User: The target is a DUF397 domain-containing protein from Jiangella: MDNAEQPVVTPEHIRELWDAGLTGSSHQGQPALCLTADSRVVVSDRVKSGTLVITAAELRNFTRGRFTAQDARQVAWALTEELRHGAAVG

The starting binder is a nanobody: QVQLVESGGGSVQAGGSLRLSCAASGNISNIFTMGWFRQGPGKEREGVASILPRFGSTYYTDSVKGRFTISQDNAKNTIYLQMNSLKPEDTAMYFCAGRYLGGDDRFDPAGYNYWGRGTQVTVSS

The two are predicted to dock like this:
Amino acid sequence: MDNAEQPVVTPEHIRELWDAGLTGSSHQGQPALCLTADSRVVVSDRVKSGTLVITAAELRNFTRGRFTAQDARQVAWALTEELRHGAAVG
Amino acid sequence: QVQLVESGGGSVQAGGSLRLSCAASGNISNIFTMGWFRQGPGKEREGVASILPRFGSTYYTDSVKGRFTISQDNAKNTIYLQMNSLKPEDTAMYFCAGRYLGGDDRFDPAGYNYWGRGTQVTVSS
């Protein structure tokens, strides 16, 4: 399998981030999707985990309160494309 | 509460170039997709190019690919459309539009929430 893809952001990552933002009781900081030093995509209650990709607040700002499986796929695809082209790592 | 103001339209001979600007103001952090659309005489409004401002990704319809370039200046909250090698069929009112997250087709005008008033581009033979 010669798949040249870099880190892949999945719709499940985005759903997890969305759900983490719904708790409203994070005493550890704002939930965020992060890229770790070993190229893993993780959801963390702290922006300090690796390189910040997107926060739950930013994700919510793109919506009008509704968030569907289709929305999760669209965001996951956009973030995967960004990470593949190095935009998020700068 | 987003306002979009286009500028840069005008008349040009075929083969020429124009650069359109779209200045965005208001609560623009909510905009997932910005796009350029156009509507020619007797035609339906159609997509031209789009950009995801947070992510930097750009997309083009086949009719303009290689000739038009969408770009952005984050400091000015402005997107641009550089139009090169213009043809008479590019004559249209060009609209800047923005949308929230949603929809599958980044070139479907029905999915866009905010629209500018447009700027006319006329390409003569």
């Amino acid at each position: 399998m010669d798949n040249a893809e870099q880190p892949v952001v999945t719709p499940e990552h985005i759903r997890e981030l969305w759900d983490a933002g719904l708790t409203g009781s994070s005493h550890q900081g704002q939930p965020a999707l992060c890229l770790t030093a070993d190229s893993r995509v993780v959801v963390s209650d702290r922006v300090k985990s690796g390189t910040l990709v997107i926060t739950a607040a930013e994700l919510r700002n793109f919506t009008r309160g509704r968030f569907t499986a289709q929305d999760a796929r669209q965001v996951a695809w956009a973030l995967t494309e960004e990470l593949r082209h190095g935009a998020a790592v700068g | 509460q987003v306002q979009l103001v286009e500028s840069g339209g005008g008349s040009v001979q075929a083969g020429g170039s124009l650069r359109l600007s779209c200045a965005a103001s208001g609560n623009i952090s909510n905009i997932f997709t910005m796009g350029w659309f156009r509507q020619g005489p007797g035609k339906e409004r159609e997509g031209v190019a789009s950009i995801l401002p947070r992510f930097g990704s750009t997309y083009y319809t086949d009719s303009v690919k290689g000739r038009f370039t969408i770009s952005q200046d984050n400091a000015k909250n402005t997107i641009y459309l550089q139009m090169n090698s213009l043809k008479p069929e590019d004559t249209a009112m060009y609209f800047c539009a923005g949308r929230y997250l949603g929809g599958d087709d980044r070139f479907d005008p029905a999915g866009y929430n905010y629209w500018g008033r447009g700027t006319q581009v006329t390409v003569s033979s």

How does it sit?

Expert: Binder Phe32 in CDR1, Phe55 in CDR2 and Leu101 in CDR3 cover a hydrophobic patch on the target's helices, formed by Phe62, Val75, Ala78 and Leu79. Beside it, binder Arg54 forms salt bridges with target Glu58 and Glu82. Numbering is sequential along each chain, without an antibody scheme. All structures and binding effects here are computed rather than measured.

User: What do Y100M, L101M and G102D do in CDR3?

Expert: Together they are predicted to be helpful, and this design becomes the template. Met100 gives up tyrosine's hydrogen bond to target Arg64 but lies against Phe62, Thr63 and Arg64. Met101 keeps the backbone hydrogen bond to target Phe62 and trades contact with Gln74 for Phe67. Asp102 loses glycine's bond to target Gln74, while binder Gly103 and Asn113 gain bonds to target Asp71 and Arg64, respectively. Flexible methionines may fit this surface better, though no single mutation can take the credit.

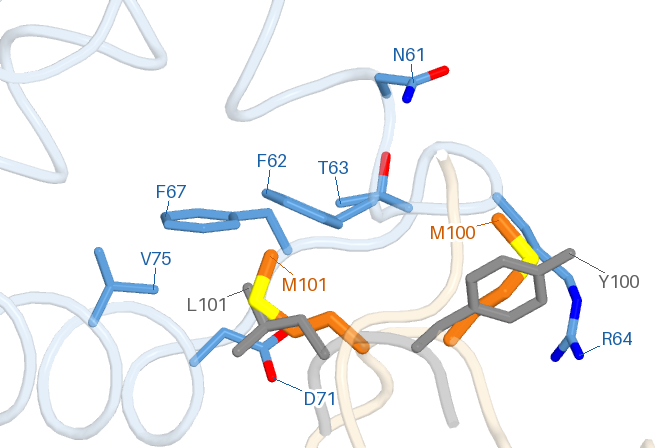
L101M and Y100M, with old side chains gray, new ones orange, and target residues including Phe62, Arg64 and Phe67 blue. In every panel, a dashed line is a polar contact in that particular model; the text counts only contacts that most of the models share.

User: What about I31M in CDR1?

Expert: It is predicted to be very harmful. Ile31 only grazes target Phe62, yet the variant has no reliable placement. The contacts don't explain this.

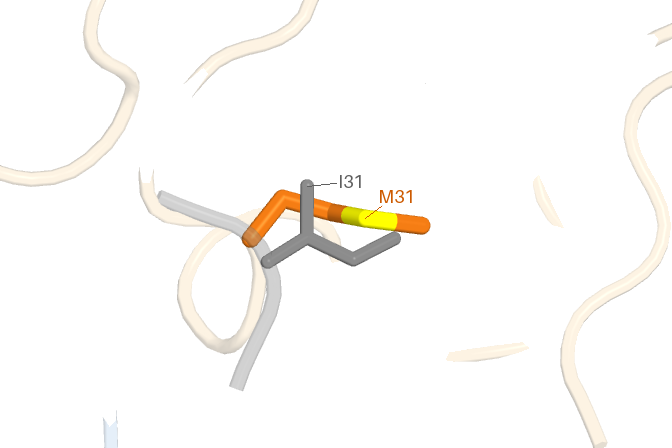
I31M laid onto the template's pose, with no target residue close enough to draw.

User: And L52E and F55S in CDR2, with N113I in CDR3?

Expert: The prediction is strongly harmful, with no dependable pose. In the template, Phe55 rests on target Ile54, Ala78 and Leu79, Leu52 brushes Gln74 and Ala78, and Asn113 bonds to Arg64. Serine probably leaves hydrophobic surface uncovered, glutamate brings charge beside it, and isoleucine's side chain cannot hydrogen-bond.

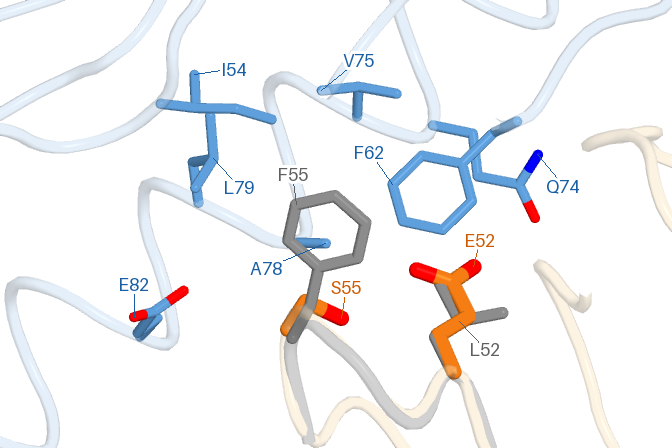
F55S and L52E laid onto the template's pose, near target Ile54, Ala78 and Leu79.

User: How do L52F, G103A and N113D fare?

Expert: This step is expected to do substantial harm. Phe52 gains packing against target Gln74, and Asp113 forms a salt bridge with target Arg64. However, Ala103 rests against target Gln70 without glycine's backbone bonds to Gln70 and Asp71, and binder Phe55 loses target Ile54. Those losses may outweigh the gains.

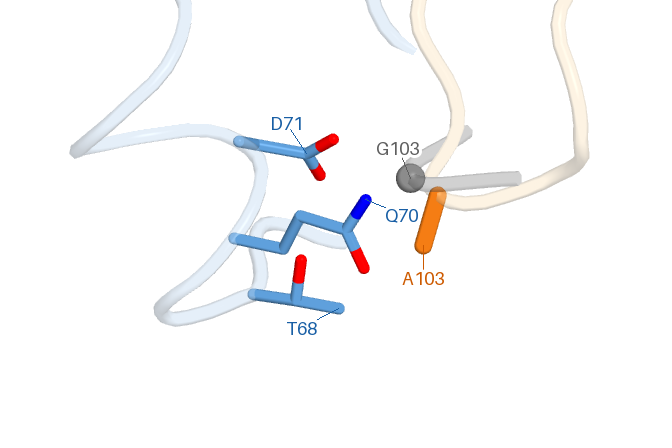
G103A beside target Thr68, Gln70 and Asp71.

User: What happens with F32S, R54Y and G103N?

Expert: They are predicted to be highly harmful, leaving the pose uncertain. The template's Phe32 contacts target Phe62, Gln74 and Val75, which serine is probably too small to cover. Tyrosine lacks the charge for Arg54's salt bridges, and asparagine may distort the binder's backbone at Gly103.

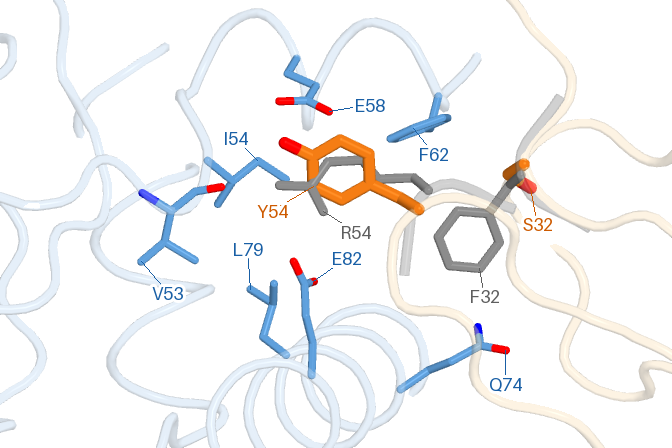
R54Y and F32S laid onto the template's pose, near target Glu58, Phe62 and Glu82.

User: What does L52A do alone?

Expert: It is computed to be very harmful. Although Leu52 makes only marginal contact, shortening it shifts the binder. Its Phe55, Ser57 and Tyr59 engage target Glu82, while its Ser29 and Asn30 lose target Asn61 and Phe32 loses target Gln74. Leucine may help position the loops.

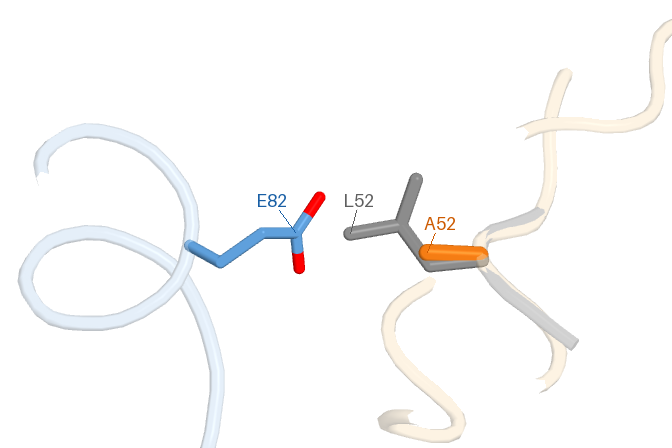
L52A near target Glu82, with the old binder laid onto the new pose.

User: And M100Q?

Expert: Considerable harm is predicted, and no trustworthy pose emerges. Glutamine is about as long as methionine, but its polar amide probably suits the packing along target Phe62, Thr63 and Arg64 less well.

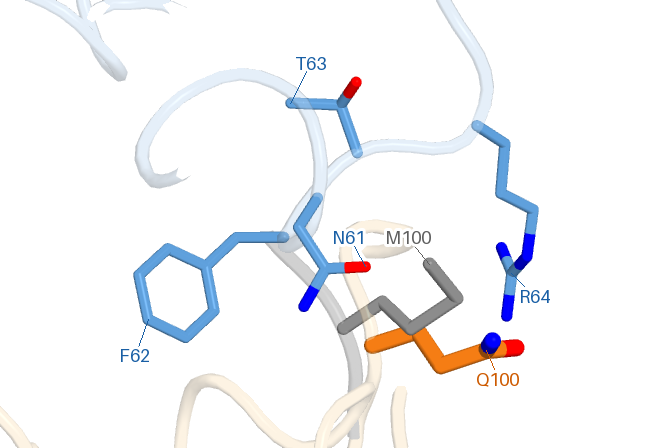
M100Q laid onto the template's pose, beside target Phe62, Thr63 and Arg64.

User: What about M101V next door?

Expert: That mutation is predicted to be severely harmful, with the placement unresolved. Met101 nestles among target Phe62, Phe67, Asp71 and Val75. Valine is also hydrophobic, but it is short and branches near the backbone, so reach and shape seem to matter.

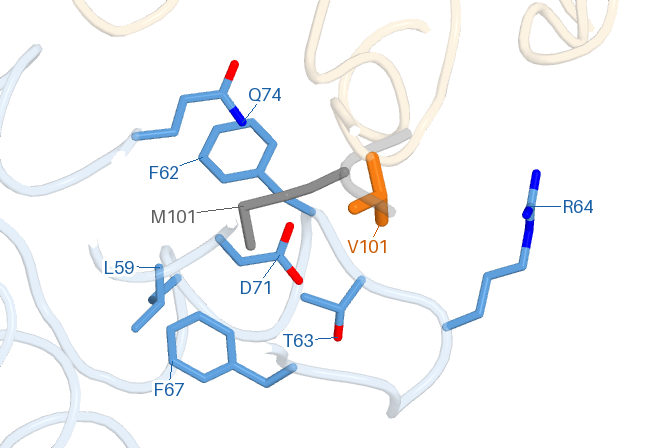
M101V laid onto the template's pose, near target Phe62, Phe67 and Asp71.

User: How does R54K do?

Expert: It is modelled as very harmful, without a reliable pose. Besides its salt bridges, Arg54 bonds to the backbone of target Val53 and leans on target Phe62. Lysine keeps the charge but probably cannot bridge these partners as arginine's broad, flat tip does.

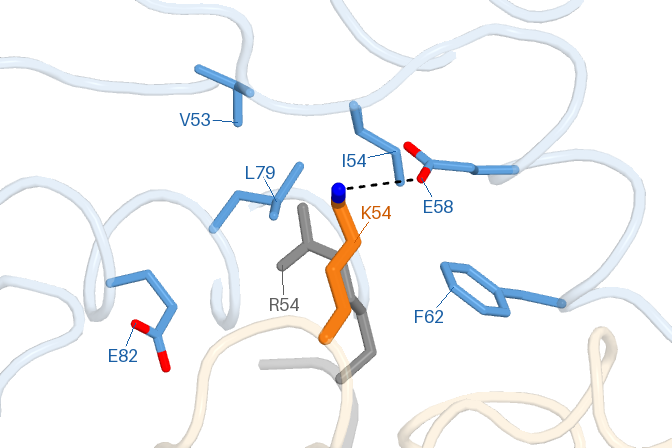
R54K among target Val53, Glu58, Phe62 and Glu82.

User: And Y59I, M101G and D104L?

Expert: The combination is predicted to be strongly harmful, and the binder cannot be placed with confidence. Glycine removes the Met101 side chain, a plausible cause given M101V. Binder Tyr59's contact with target Trp77 may also matter, whereas Asp104 only skims target Gln70.

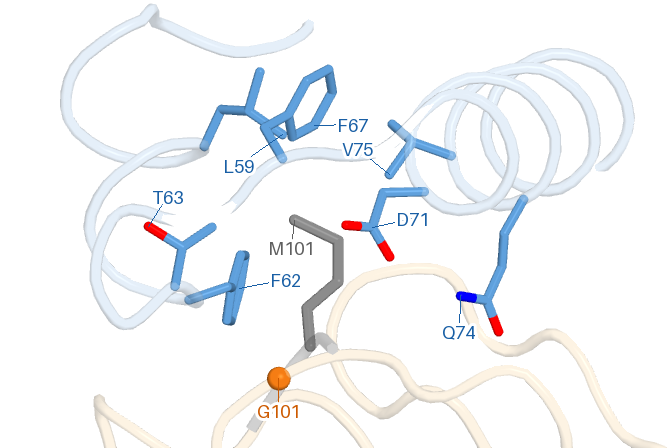
M101G laid onto the template's pose, near target Phe62, Phe67 and Val75.

User: What comes of S29D, F55N and G103R?

Expert: A large harmful effect is expected, with no settled pose. The template's Ser29 and Gly103 make backbone bonds, the former to target Asn61 and the latter to Gln70 and Asp71, which larger, charged residues could disturb. Asn55 would put a polar group on the hydrophobic patch.

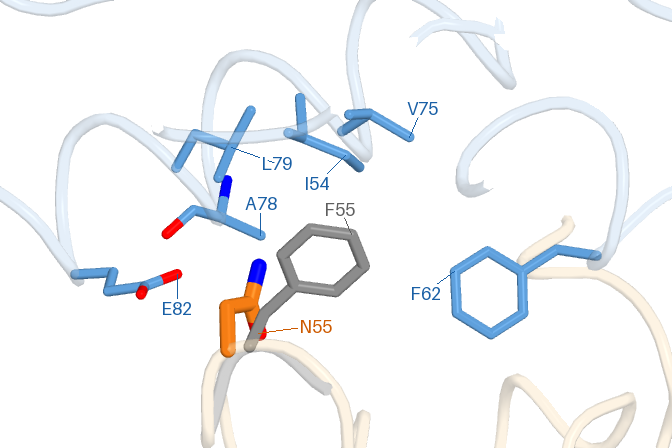
F55N laid onto the template's pose, facing target Ile54, Ala78 and Leu79.

User: What about N113E?

Expert: It is predicted to be helpful and joins the template. The hydrogen bond to target Arg64 becomes a salt bridge, apparently outweighing the loss of binder Arg54's packing against target Glu58 and Gly103's bond to target Gln70. Asp113 also pairs with Arg64, so the harm in that step may come from its companion mutations or its shorter reach.

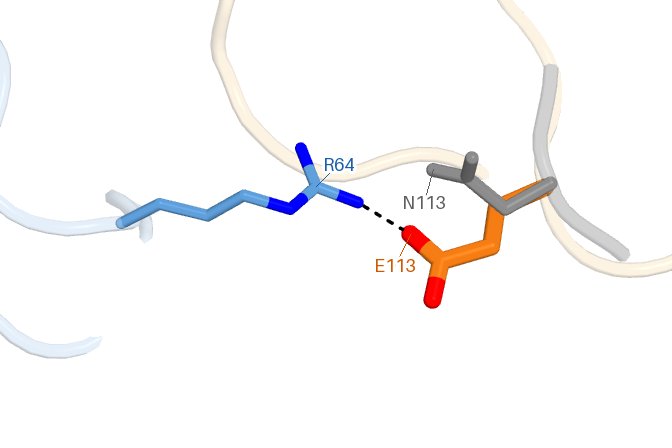
N113E beside target Arg64.

User: How does N30W fare in CDR1?

Expert: The predictions make it very harmful, with no credible placement. Asn30 sits against target Asn61, where tryptophan may be too bulky.

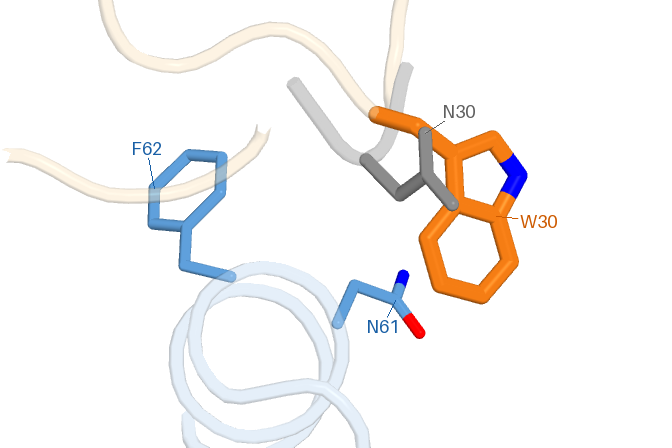
N30W beside target Asn61 and Phe62.

User: And N30Y, F32W and G103N?

Expert: This step is computed to be highly harmful. Tyr30 still meets target Asn61, but the binder shifts, and Trp32 exchanges target Gln74 and Val75 for Ala78 and Leu79. Asn103 loses the backbone bond to target Asp71. Despite new contacts elsewhere, binder Arg54 loses target Phe62 and its salt bridge to Glu82. The larger rings may push the loops out of register.

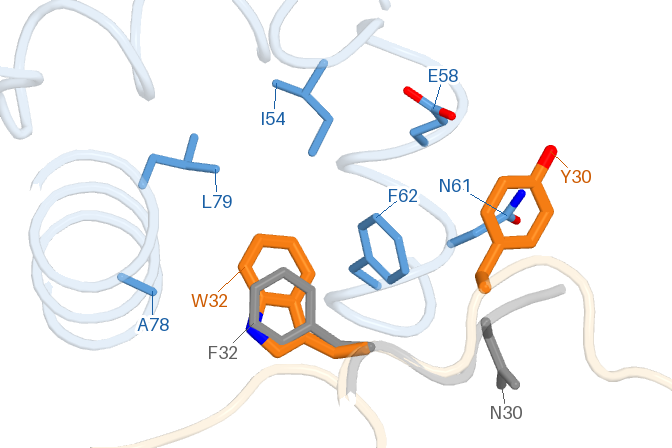
F32W and N30Y near target Asn61, Phe62 and Leu79, with the old binder laid onto the new pose.

User: What do I31F, M101L and E113N do?

Expert: They are predicted to be very harmful, leaving no dependable pose. Asn113 gives up the charge that pairs with target Arg64, and Leu101 may lose target Phe67. Both occur in the starting design, which does have a pose, so Phe31 may contribute, though this step doesn't isolate it.

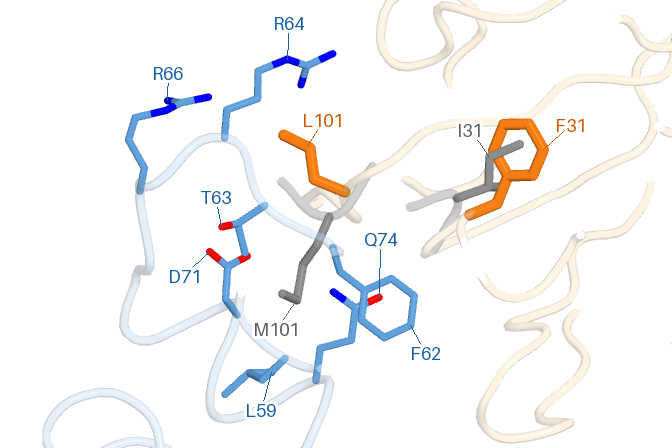
M101L and I31F laid onto the template's pose, near target Phe62, Arg64 and Asp71.

User: What about F55Y, M101G and D102R?

Expert: Severe harm is predicted, and the placement is uncertain. Tyr55 adds a hydroxyl where phenylalanine meets target Ile54, Val75, Ala78 and Leu79. Gly101 removes methionine's packing, and Arg102 reverses a charge at the fringe of target Asp71. Any of these could contribute.

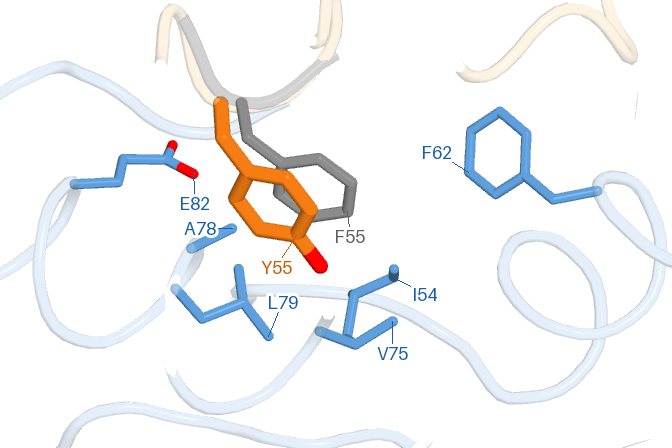
F55Y laid onto the template's pose, facing target Ile54, Val75, Ala78 and Leu79.

User: Which design is best overall?

Expert: The one carrying Y100M, L101M, G102D and N113E: QVQLVESGGGSVQAGGSLRLSCAASGNISNIFTMGWFRQGPGKEREGVASILPRFGSTYYTDSVKGRFTISQDNAKNTIYLQMNSLKPEDTAMYFCAGRMMDGDDRFDPAGYEYWGRGTQVTVSS

It is predicted to be far better than the start, with moderate confidence in its interface.

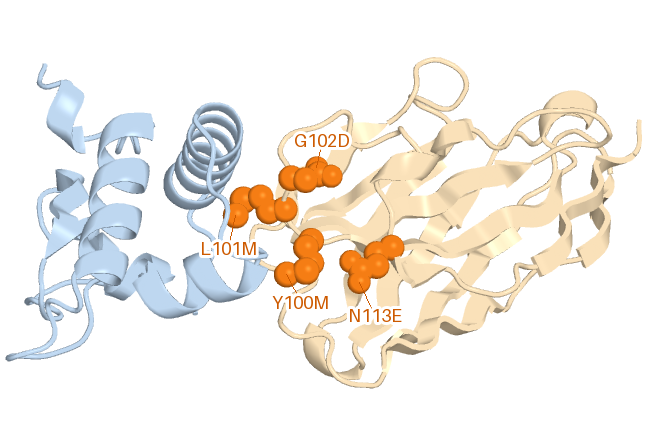
The final complex, with the target pale blue, the binder pale orange and side chains that differ from the start as orange spheres.

User: What does this target want from a binder?

Expert: The predictions favor hydrophobic cover around target Phe62, Val75 and Leu79, supplied by phenylalanines at binder positions 32 and 55 and long, flexible methionines at 100 and 101. They favor complementary charges alongside: binder Arg54 for target Glu58 and Glu82, and binder Glu113 for target Arg64. Backbone bonds from binder Ser29, Met101 and Gly103 complete the interface.

They disfavor lysine at 54, glutamine at 100, short side chains at 101 and bulky rings at 30. The case for keeping Phe32, Phe55 and Gly103 is less direct, since they change only in combinations. Even the binder's lightly contacting Ile31 and Leu52 appear best left alone, so sparse contact does not mean a position is free to change.